# Minibinder design against a Klebsiella pneumoniae fimbrial biogenesis chaperone

Target chaperone sequence: VLDIYSSLSLIWRYSYCPVFQGATSPTDRESLFFFNTTSIPASSTEADRNTLQIAVRTKLKLIFRPKSLSDDVPVNHAKELSWSRSGNQVIVKNPSPFYINFMFIKVNGQSLIMKDKNFVAPFSSASYALPSTNGGKVEWKIINDMGGQSDLYQSSL

Starting binder sequence: GPRFAEAEAEATITRRRDENGEFYDIDVTVTVEGVTVVARFYYFPKSKQLRIIGAKQVESSDEPLSEGEQLEFLAPAIARIIAYLENQ

The predicted pose of the binder on its target:
């Protein structure tokens, strides 16, 4: 359940350096960017004026959804994933225009190791090492737009 | 040297909570020399993730921007908003 909290409005004015290399993003699918920021914590007192301030660097994962997809969400497509085996790997195919971010993938009850690839790009496939050699049941949950878990989905390999 | 333009960003930041904790629902308006882009995004501080769930150029401009260019207008504003939220 979402609770609405009070809103805060802020204004920044700054010098902006125009981009010389035009970035284009497809209009029919989500795009993934990595975005680095640097911030300096604010000093709280006059006595802190000579205190060394340490810049905080934050690497952010940014998913951009174009306007053409604004009436749809990734969770609507979670059950559309297809799963297959290729040798000692399981392959997931994402037919949707959205990044599908996994909370987990389990085969025969055992979680797959995803490392840094806990997602499948739009209209793309991903593969994972298979913990057993036989067919089985694949189960998965994805991360919704608000960072929560989806329902549990399942399919046969 | 690099060329600079004057920019203004206005953000309305709403703190929200669901069963997985707190996140921020943010409406931002960025104007660079008369060209305006608006966007709505969620920021998830625990996972350091952003999801932009809509962006568009306001039609008062004769200079159309691609969606990639709109994101490039938004990025410095987003960085400032995140810096603000991280320093609270």
């Amino acid at each position: 359940v979402l609770d609405i909290y009070s809103s805060l409005s802020l204004i920044w004015r700054y010098s902006y350096c125009p981009v010389f290399q035009g970035a284009t993003s497809p209009t029919d699918r989500e795009s993934l960017f990595f975005f680095n920021t640097t911030s300096i914590p604010a000093s709280s007192t006059e006595a802190d004026r000579n205190t060394l301030q340490i810049a905080v660097r934050t690497k952010l994962k940014l998913i951009f959804r174009p306007k053409s997809l604004s009436d749809d969400v990734p969770v609507n497509h979670a059950k559309e994933l297809s799963w297959s085996r290729s040798g000692n790997q399981v392959i997931v195919k994402n037919p949707s225009p959205f990044y599908i971010n996994f909370m987990f993938i389990k085969v025969n009850g055992q979680s797959l190791i995803m490392k840094d690839k806990n997602f499948v790009a739009p209209f793309s496939s991903a593969s994972y090492a298979l913990p057993s050699t036989n067919g089985g049941k694949v189960e998965w949950k994805i991360i919704n737009d608000m960072g929560g878990q989806s329902d549990l989905y399942q399919s046969s390999l | 040297g690099p060329r600079f333009a004057e920019a203004e960003a206005e953000a309305t930041i709403t703190r929200r909570r669901d069963e997985n904790g707190e996140f921020y629902d943010i409406d931002v308006t960025v104007t660079v020399e008369g060209v305006t882009v608006v966007a709505r995004f969620y920021y998830f501080p625990k996972s350091k993730q952003l999801r932009i769930i809509g962006a568009k150029q306001v039609e008062s401009s004769d200079e159309p921007l691609s969606e990639g260019e709109q994101l490039e207008f938004l990025a410095p504003a987003i960085a400032r908003i995140i810096a603000y939220l991280e320093n609270q």

Every structure and binding outcome here is a computational prediction rather than a measurement.

## 1. Positions 7, 9 and 51

My guess is that A to M at position 7, A to G at position 9 and R to L at position 51 together leave binding about unchanged. M7 extends its reach from target Y14 to W12 and Y16, while G9 keeps the backbone hydrogen bond to target W12. L51 gives up salt bridges to target E30 and D145 but removes a positive charge near target R65. These effects may cancel, and the starting design remains the current lead.

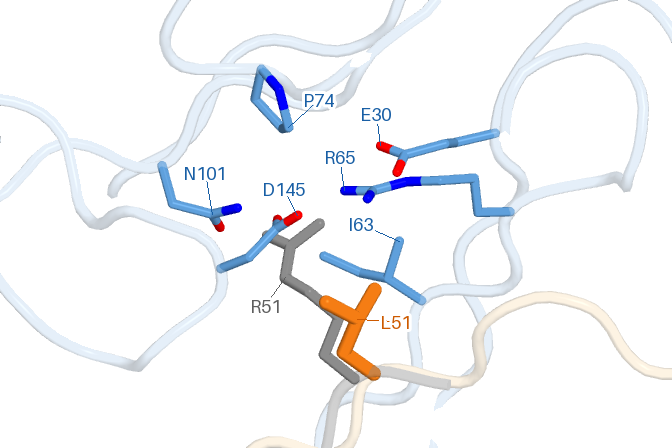
R to L at position 51 near target E30, I63, R65 and D145, with the old side chain gray, the new one orange and target residues blue. In every panel, a dashed line is a polar contact in that particular model; the discussion ignores those that don't recur across predictions.

## 2. Positions 9, 42 and 73

A to Y at position 9, Y to I at position 42 and F to L at position 73 are predicted to reduce affinity compared with the current lead. The candidate has no reliable placement on the target, so its contacts cannot explain why. In the current lead, A9 pairs with the backbone of target W12, Y42 meets target D145 and M146, and F73 meets target Y16. None of the changes is kept.

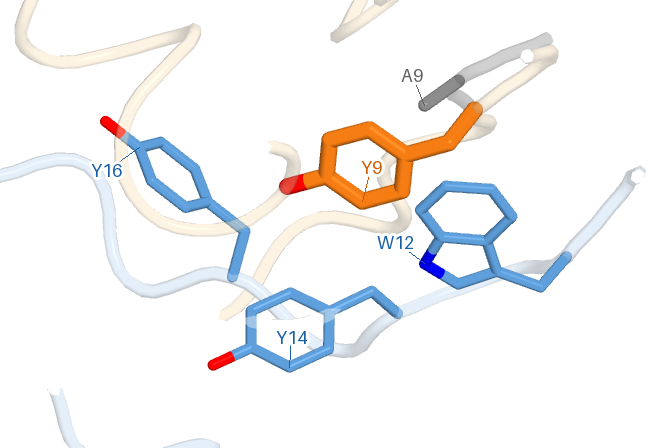
A to Y at position 9, with target W12, Y14 and Y16.

## 3. Positions 18, 72 and 86

The model suggests that D to T at position 18, E to Q at position 72 and E to R at position 86 leave affinity higher than before. Binder positions 18 and 72 only graze the target in either form. On the helix, E86 has no lasting contact, whereas R86 lies against target V56 and hydrogen-bonds to T58. That foothold may help, as may shedding negative charge, but neither is tested alone. This candidate becomes the current lead.

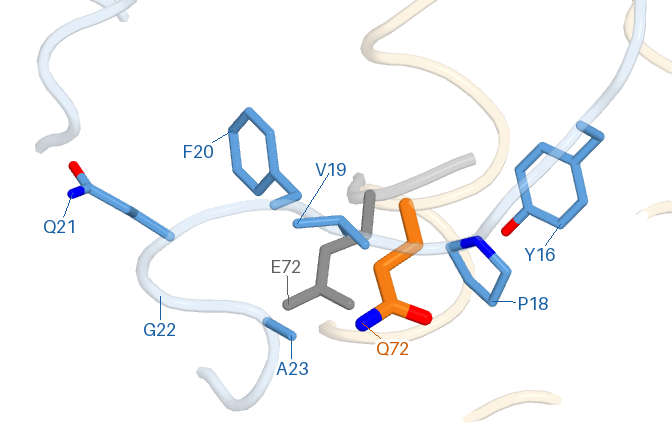
E to Q at position 72, with target Y16 and the loop from P18 to A23.

## 4. Position 71

Swap in L to Y at position 71 and the binder is expected to end up weaker. L71, on the helix, rests against target F33 and F64, and tyrosine also reaches F35 and L62. Despite the wider contact, a bulky ring with a hydroxyl may fit poorly in this hydrophobic patch. L71 stays.

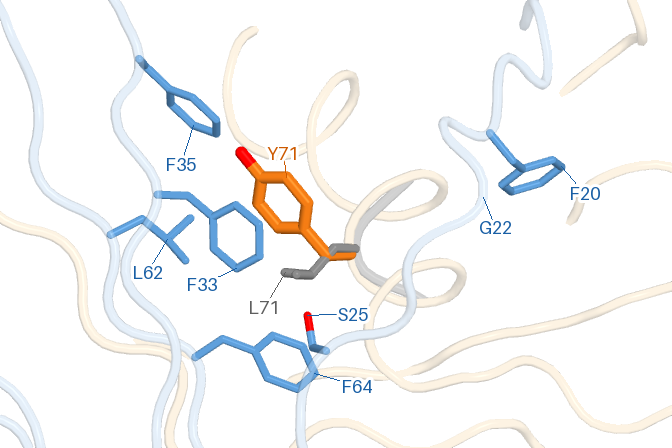
L to Y at position 71, with target F33, F35, L62 and F64.

## 5. Positions 7, 23 and 52

A to L at position 7, F to I at position 23 and I to F at position 52, at my guess, weaken binding greatly. No dependable complex emerges. In the current lead, A7 contacts target Y14, F23 contacts target M146, and I52 nestles against target L62 and F64 while pairing with the target backbone. A ring at 52 could crowd that pairing, though either other change could be responsible. All are dropped.

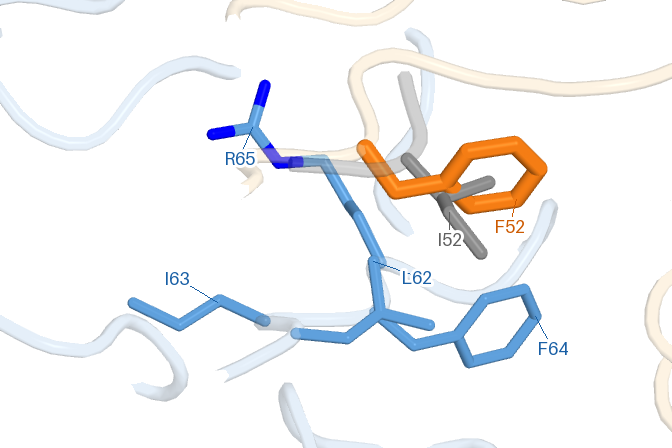
I to F at position 52, with target L62, I63, F64 and R65.

## 6. Position 71

L to V at position 71 is predicted to preserve the current lead's affinity. Valine still touches target F33 and F64. Together with the tyrosine result, this suggests that the patch accepts a smaller aliphatic side chain more readily than a larger, partly polar one. L71 is retained.

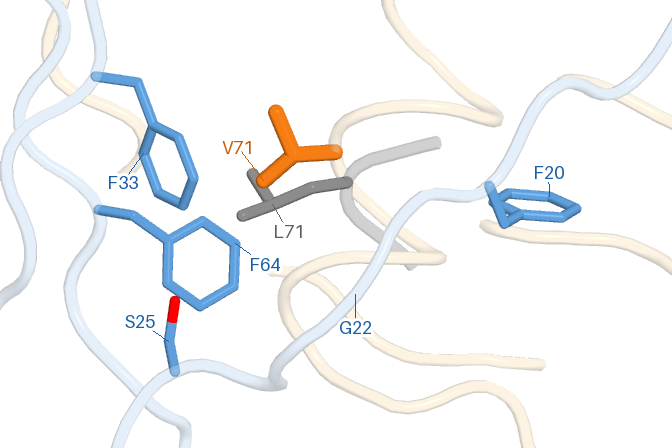
L to V at position 71, with target F33 and F64.

## 7. Position 4

The model suggests that F to I at position 4 leaves affinity about where it was. Both residues, in the binder's N-terminal loop, lie against target S15 and C17, so an aromatic ring seems unnecessary here. The current lead keeps F4.

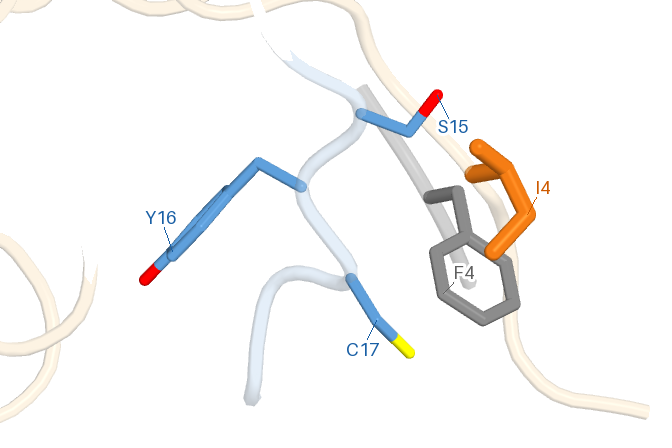
F to I at position 4, with target S15, Y16 and C17.

## 8. Positions 5, 13 and 55

Put in A to R at position 5, I to V at position 13 and A to L at position 55, and the modelled binder is weaker. R5 adds contact with target P18, but the shorter V13 no longer reaches target L10. L55 meets target F64 as alanine does, while nearby binder I52 loses its backbone hydrogen bond to target R65. Either loss could matter, and the changes are discarded.

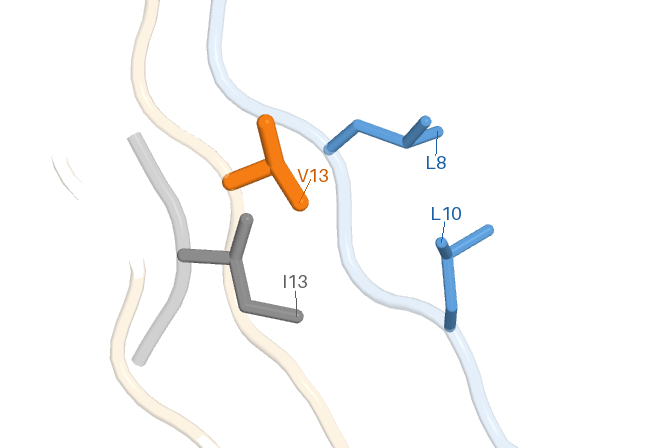
I to V at position 13, with target L8 and L10.

## 9. Position 14

My guess is that T to N at position 14 strengthens binding. Asparagine keeps the hydrogen bond to target S7 and also touches target I4. Further along the binder's first strand, R15 and R17 gain backbone hydrogen bonds to target Y5 and D3, respectively. The benefit may therefore come from tighter pairing with the target's N-terminal stretch. N14 joins the current lead.

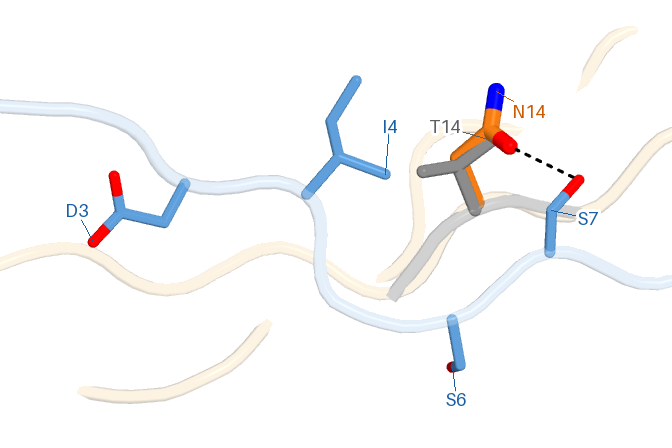
T to N at position 14, with target D3, I4, S6 and S7.

## 10. Positions 3 and 13

Against the current lead, R to Y at position 3 and I to P at position 13 are predicted to reduce affinity sharply. Binder position 3 only brushes the target either way. P13 loses isoleucine's backbone hydrogen bond to target L8 and its close fit against L8 and L10, and binder R15 and R17 lose their backbone pairing too. Proline lacks an amide hydrogen and distorts strands, making it the likely cause. Neither change is kept.

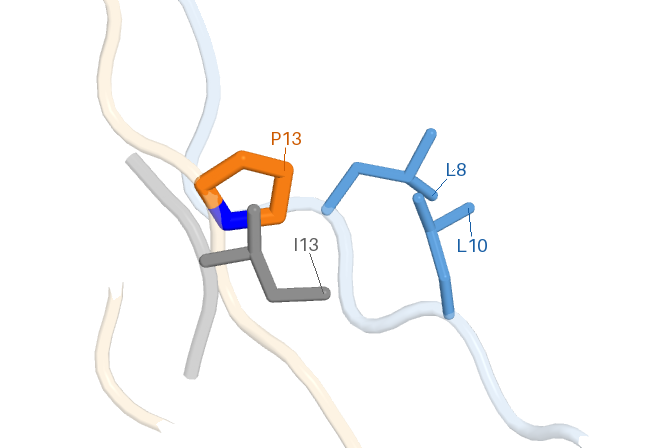
I to P at position 13, with target L8 and L10.

## 11. Position 50

The model suggests that L to I at position 50 leaves affinity higher than before. Both residues sit against target F35, L60 and L62 and form backbone hydrogen bonds with K61 and I63, so the contacts do not explain the gain. Beta-branched isoleucine favors strand geometry and may steady the binder's fourth strand. I50 is carried forward.

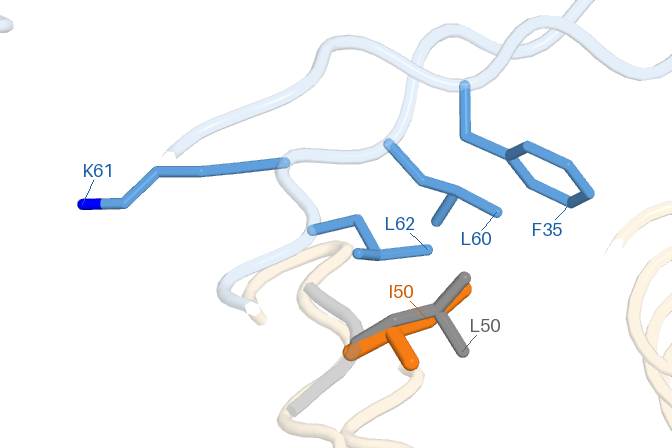
L to I at position 50, with target F35, L60, K61 and L62.

## 12. Positions 47 and 52

With S to F at position 47 and I to V at position 52, the binder is expected to end up stronger. Loop residue S47 makes no persistent contact, whereas F47 settles against target M103, I143 and G147. V52 keeps isoleucine's contacts with target L62 and F64 and its backbone pairing. Binder T18 and E19 also gain contacts along target G147 to Q149. The ring's new hydrophobic contact is a plausible cause, though not isolated. Both changes enter the current lead.

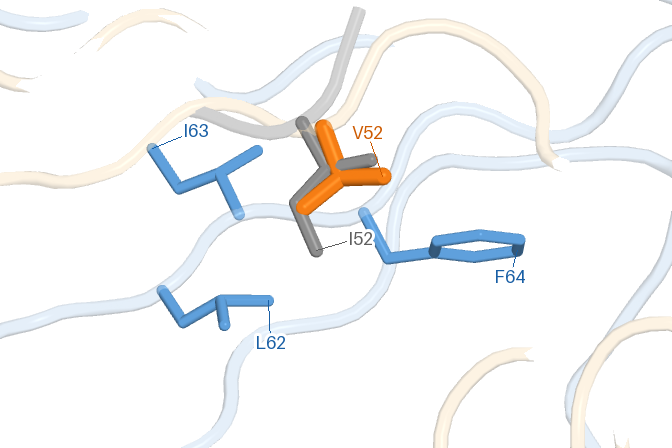
I to V at position 52, with target L62, I63 and F64.

## 13. Positions 14 and 15

I expect N to Q at position 14 and R to M at position 15 to leave binding roughly unchanged. Q14 still touches target I4 but loses the hydrogen bond to S7. M15 keeps its contact and backbone pairing with target Y5, while losing arginine's other hydrogen bonds to Y5 and S6. A new bond from binder T12 to target S9 may partly compensate. The current lead stands.

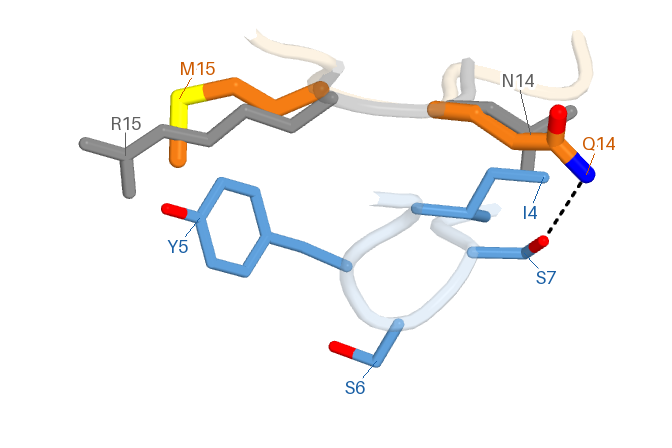
R to M at position 15 and N to Q at position 14, with target I4, Y5, S6 and S7.

## 14. Positions 3, 16 and 67

R to K at position 3, R to L at position 16 and E to K at position 67 are predicted to leave affinity far below the current lead's. Binder position 3 goes from faint contact to nothing steady, and L16 spreads from target I4 to L2 and D3. At position 67, lysine keeps contact with target F64 but loses P66 and the hydrogen bond to the backbone of target K67. Reversing the charge beside that target lysine is a likely, though unproven, cause. All are dropped.

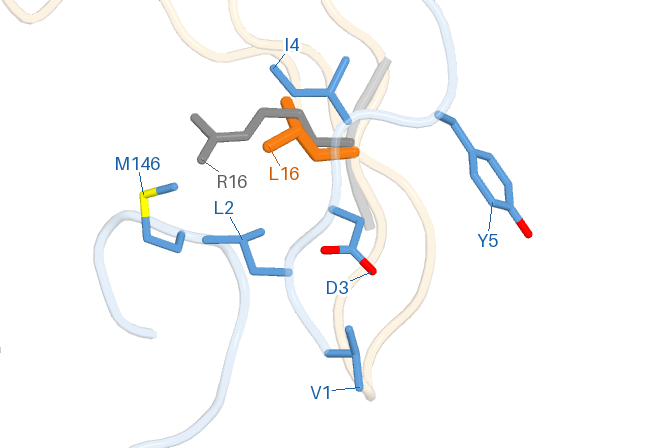
R to L at position 16, with target V1 to Y5 and M146.

## 15. Positions 10, 77 and 86

The model suggests that E to W at position 10, A to H at position 77 and R to M at position 86 leave affinity about level. W10 touches target I11, as glutamate does. H77 trades alanine's contact with target W12 for Y14 and Y16, hydrogen-bonding to Y14. M86 stays against target T58 without arginine's hydrogen bond, which is thus either dispensable or offset. None is adopted.

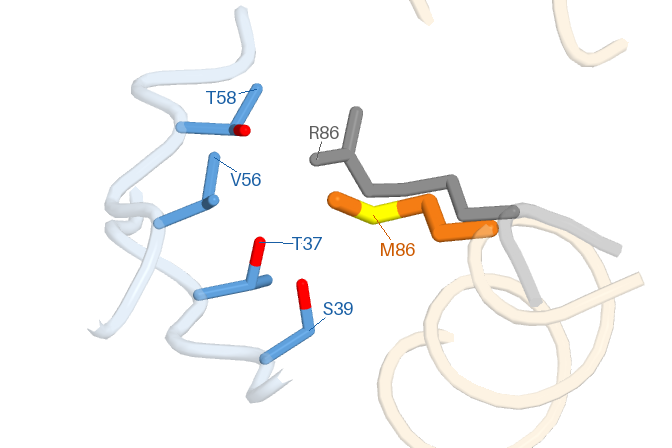
R to M at position 86, with target T37, S39, V56 and T58.

## 16. Positions 42, 49 and 79

Swap in Y to L at position 42, Q to M at position 49 and A to Q at position 79, and the prediction is a stronger binder. L42 only skims target M146, which tyrosine contacts more firmly. M49 gives up target I63 and a hydrogen bond to N101 to lie along K61, whose aliphatic stem may suit methionine. Q79 touches target F35, as alanine does. These contacts offer no clear reason for the gain. The candidate becomes the current lead.

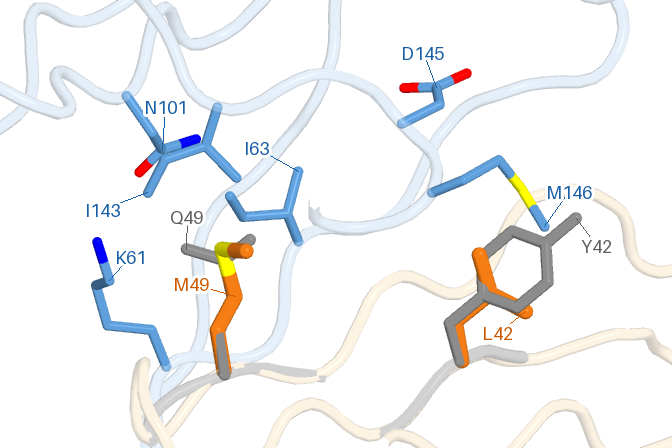
Q to M at position 49 and Y to L at position 42, with target K61, I63, N101, D145 and M146.

## 17. Positions 44 and 47

My guess is that F to V at position 44 and F to Y at position 47 leave binding much the same. V44 still meets target M146 and G147, and Y47 holds target I143 and G147 while losing M103. This surface appears to tolerate some variation in side-chain size and polarity. Both phenylalanines stay.

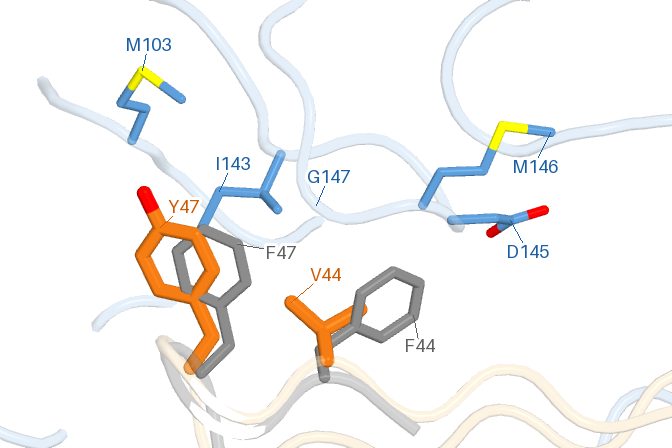
F to Y at position 47 and F to V at position 44, with target M103, I143, M146 and G147.

## 18. Positions 16 and 77

R to F at position 16 and A to V at position 77 are predicted to reduce affinity relative to the current lead. F16 keeps target D3 and I4 but loses L2, and nearby binder T18 loses its contact and hydrogen bond with target G147. V77 meets target W12 and Y14, where alanine only grazes Y14. Disturbance around binder T18 may outweigh that added contact. Neither change is kept.

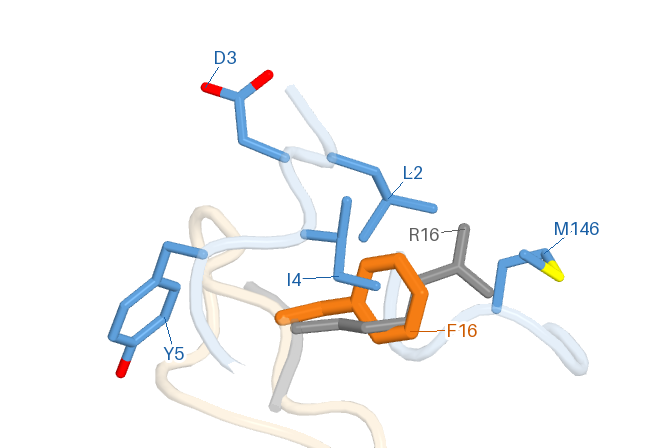
R to F at position 16, with target L2 to Y5 and M146.

## The final design

Candidate 16 is the best overall and is predicted to bind far better than the start, with a confidently modelled interface. It carries N14, T18, L42, F47, M49, I50, V52, Q72, Q79 and R86.

Final binder sequence: GPRFAEAEAEATINRRRTENGEFYDIDVTVTVEGVTVVARFLYFPKFKMIRVIGAKQVESSDEPLSEGEQLQFLAPAIQRIIAYLRNQ

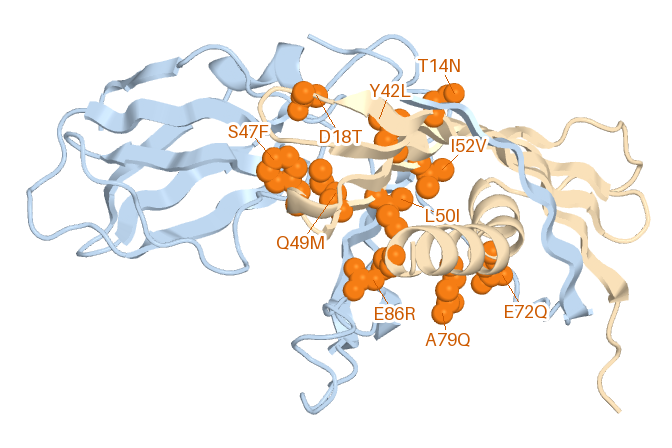
The final complex, with the target pale blue, the binder pale orange and side chains that differ from the start as orange spheres.

## What the target wants

The predictions favor unbroken backbone pairing in two places: binder positions 5 to 15 along target Y16 to Y5, and binder positions 48 to 52 along target K61 to R65. Asparagine at 14 and isoleucine at 50 each improve predicted binding on their own. Isoleucine suits position 13, where valine and proline appear only in candidates modelled as weaker.

The hydrophobic face formed by target F33, F35, L60, L62 and F64 favors aliphatic partners: binder I50, V52, and leucine or valine at 71. The binder helix also covers target W12, Y14 and Y16 through F73, P76, R80, I81 and Y84. With less certainty, the predictions favor an aromatic residue at 47 near target I143, glutamate at 67 beside target K67, and a long side chain at 86 reaching target T58. Binder positions 4, 10, 15 and 44 appear more tolerant.

The models argue against tyrosine at 71 and proline within the paired strand. Phenylalanine at 52, lysine at 67 and hydrophobic replacements for binder R16 are also suspect, although each is tested only alongside other changes.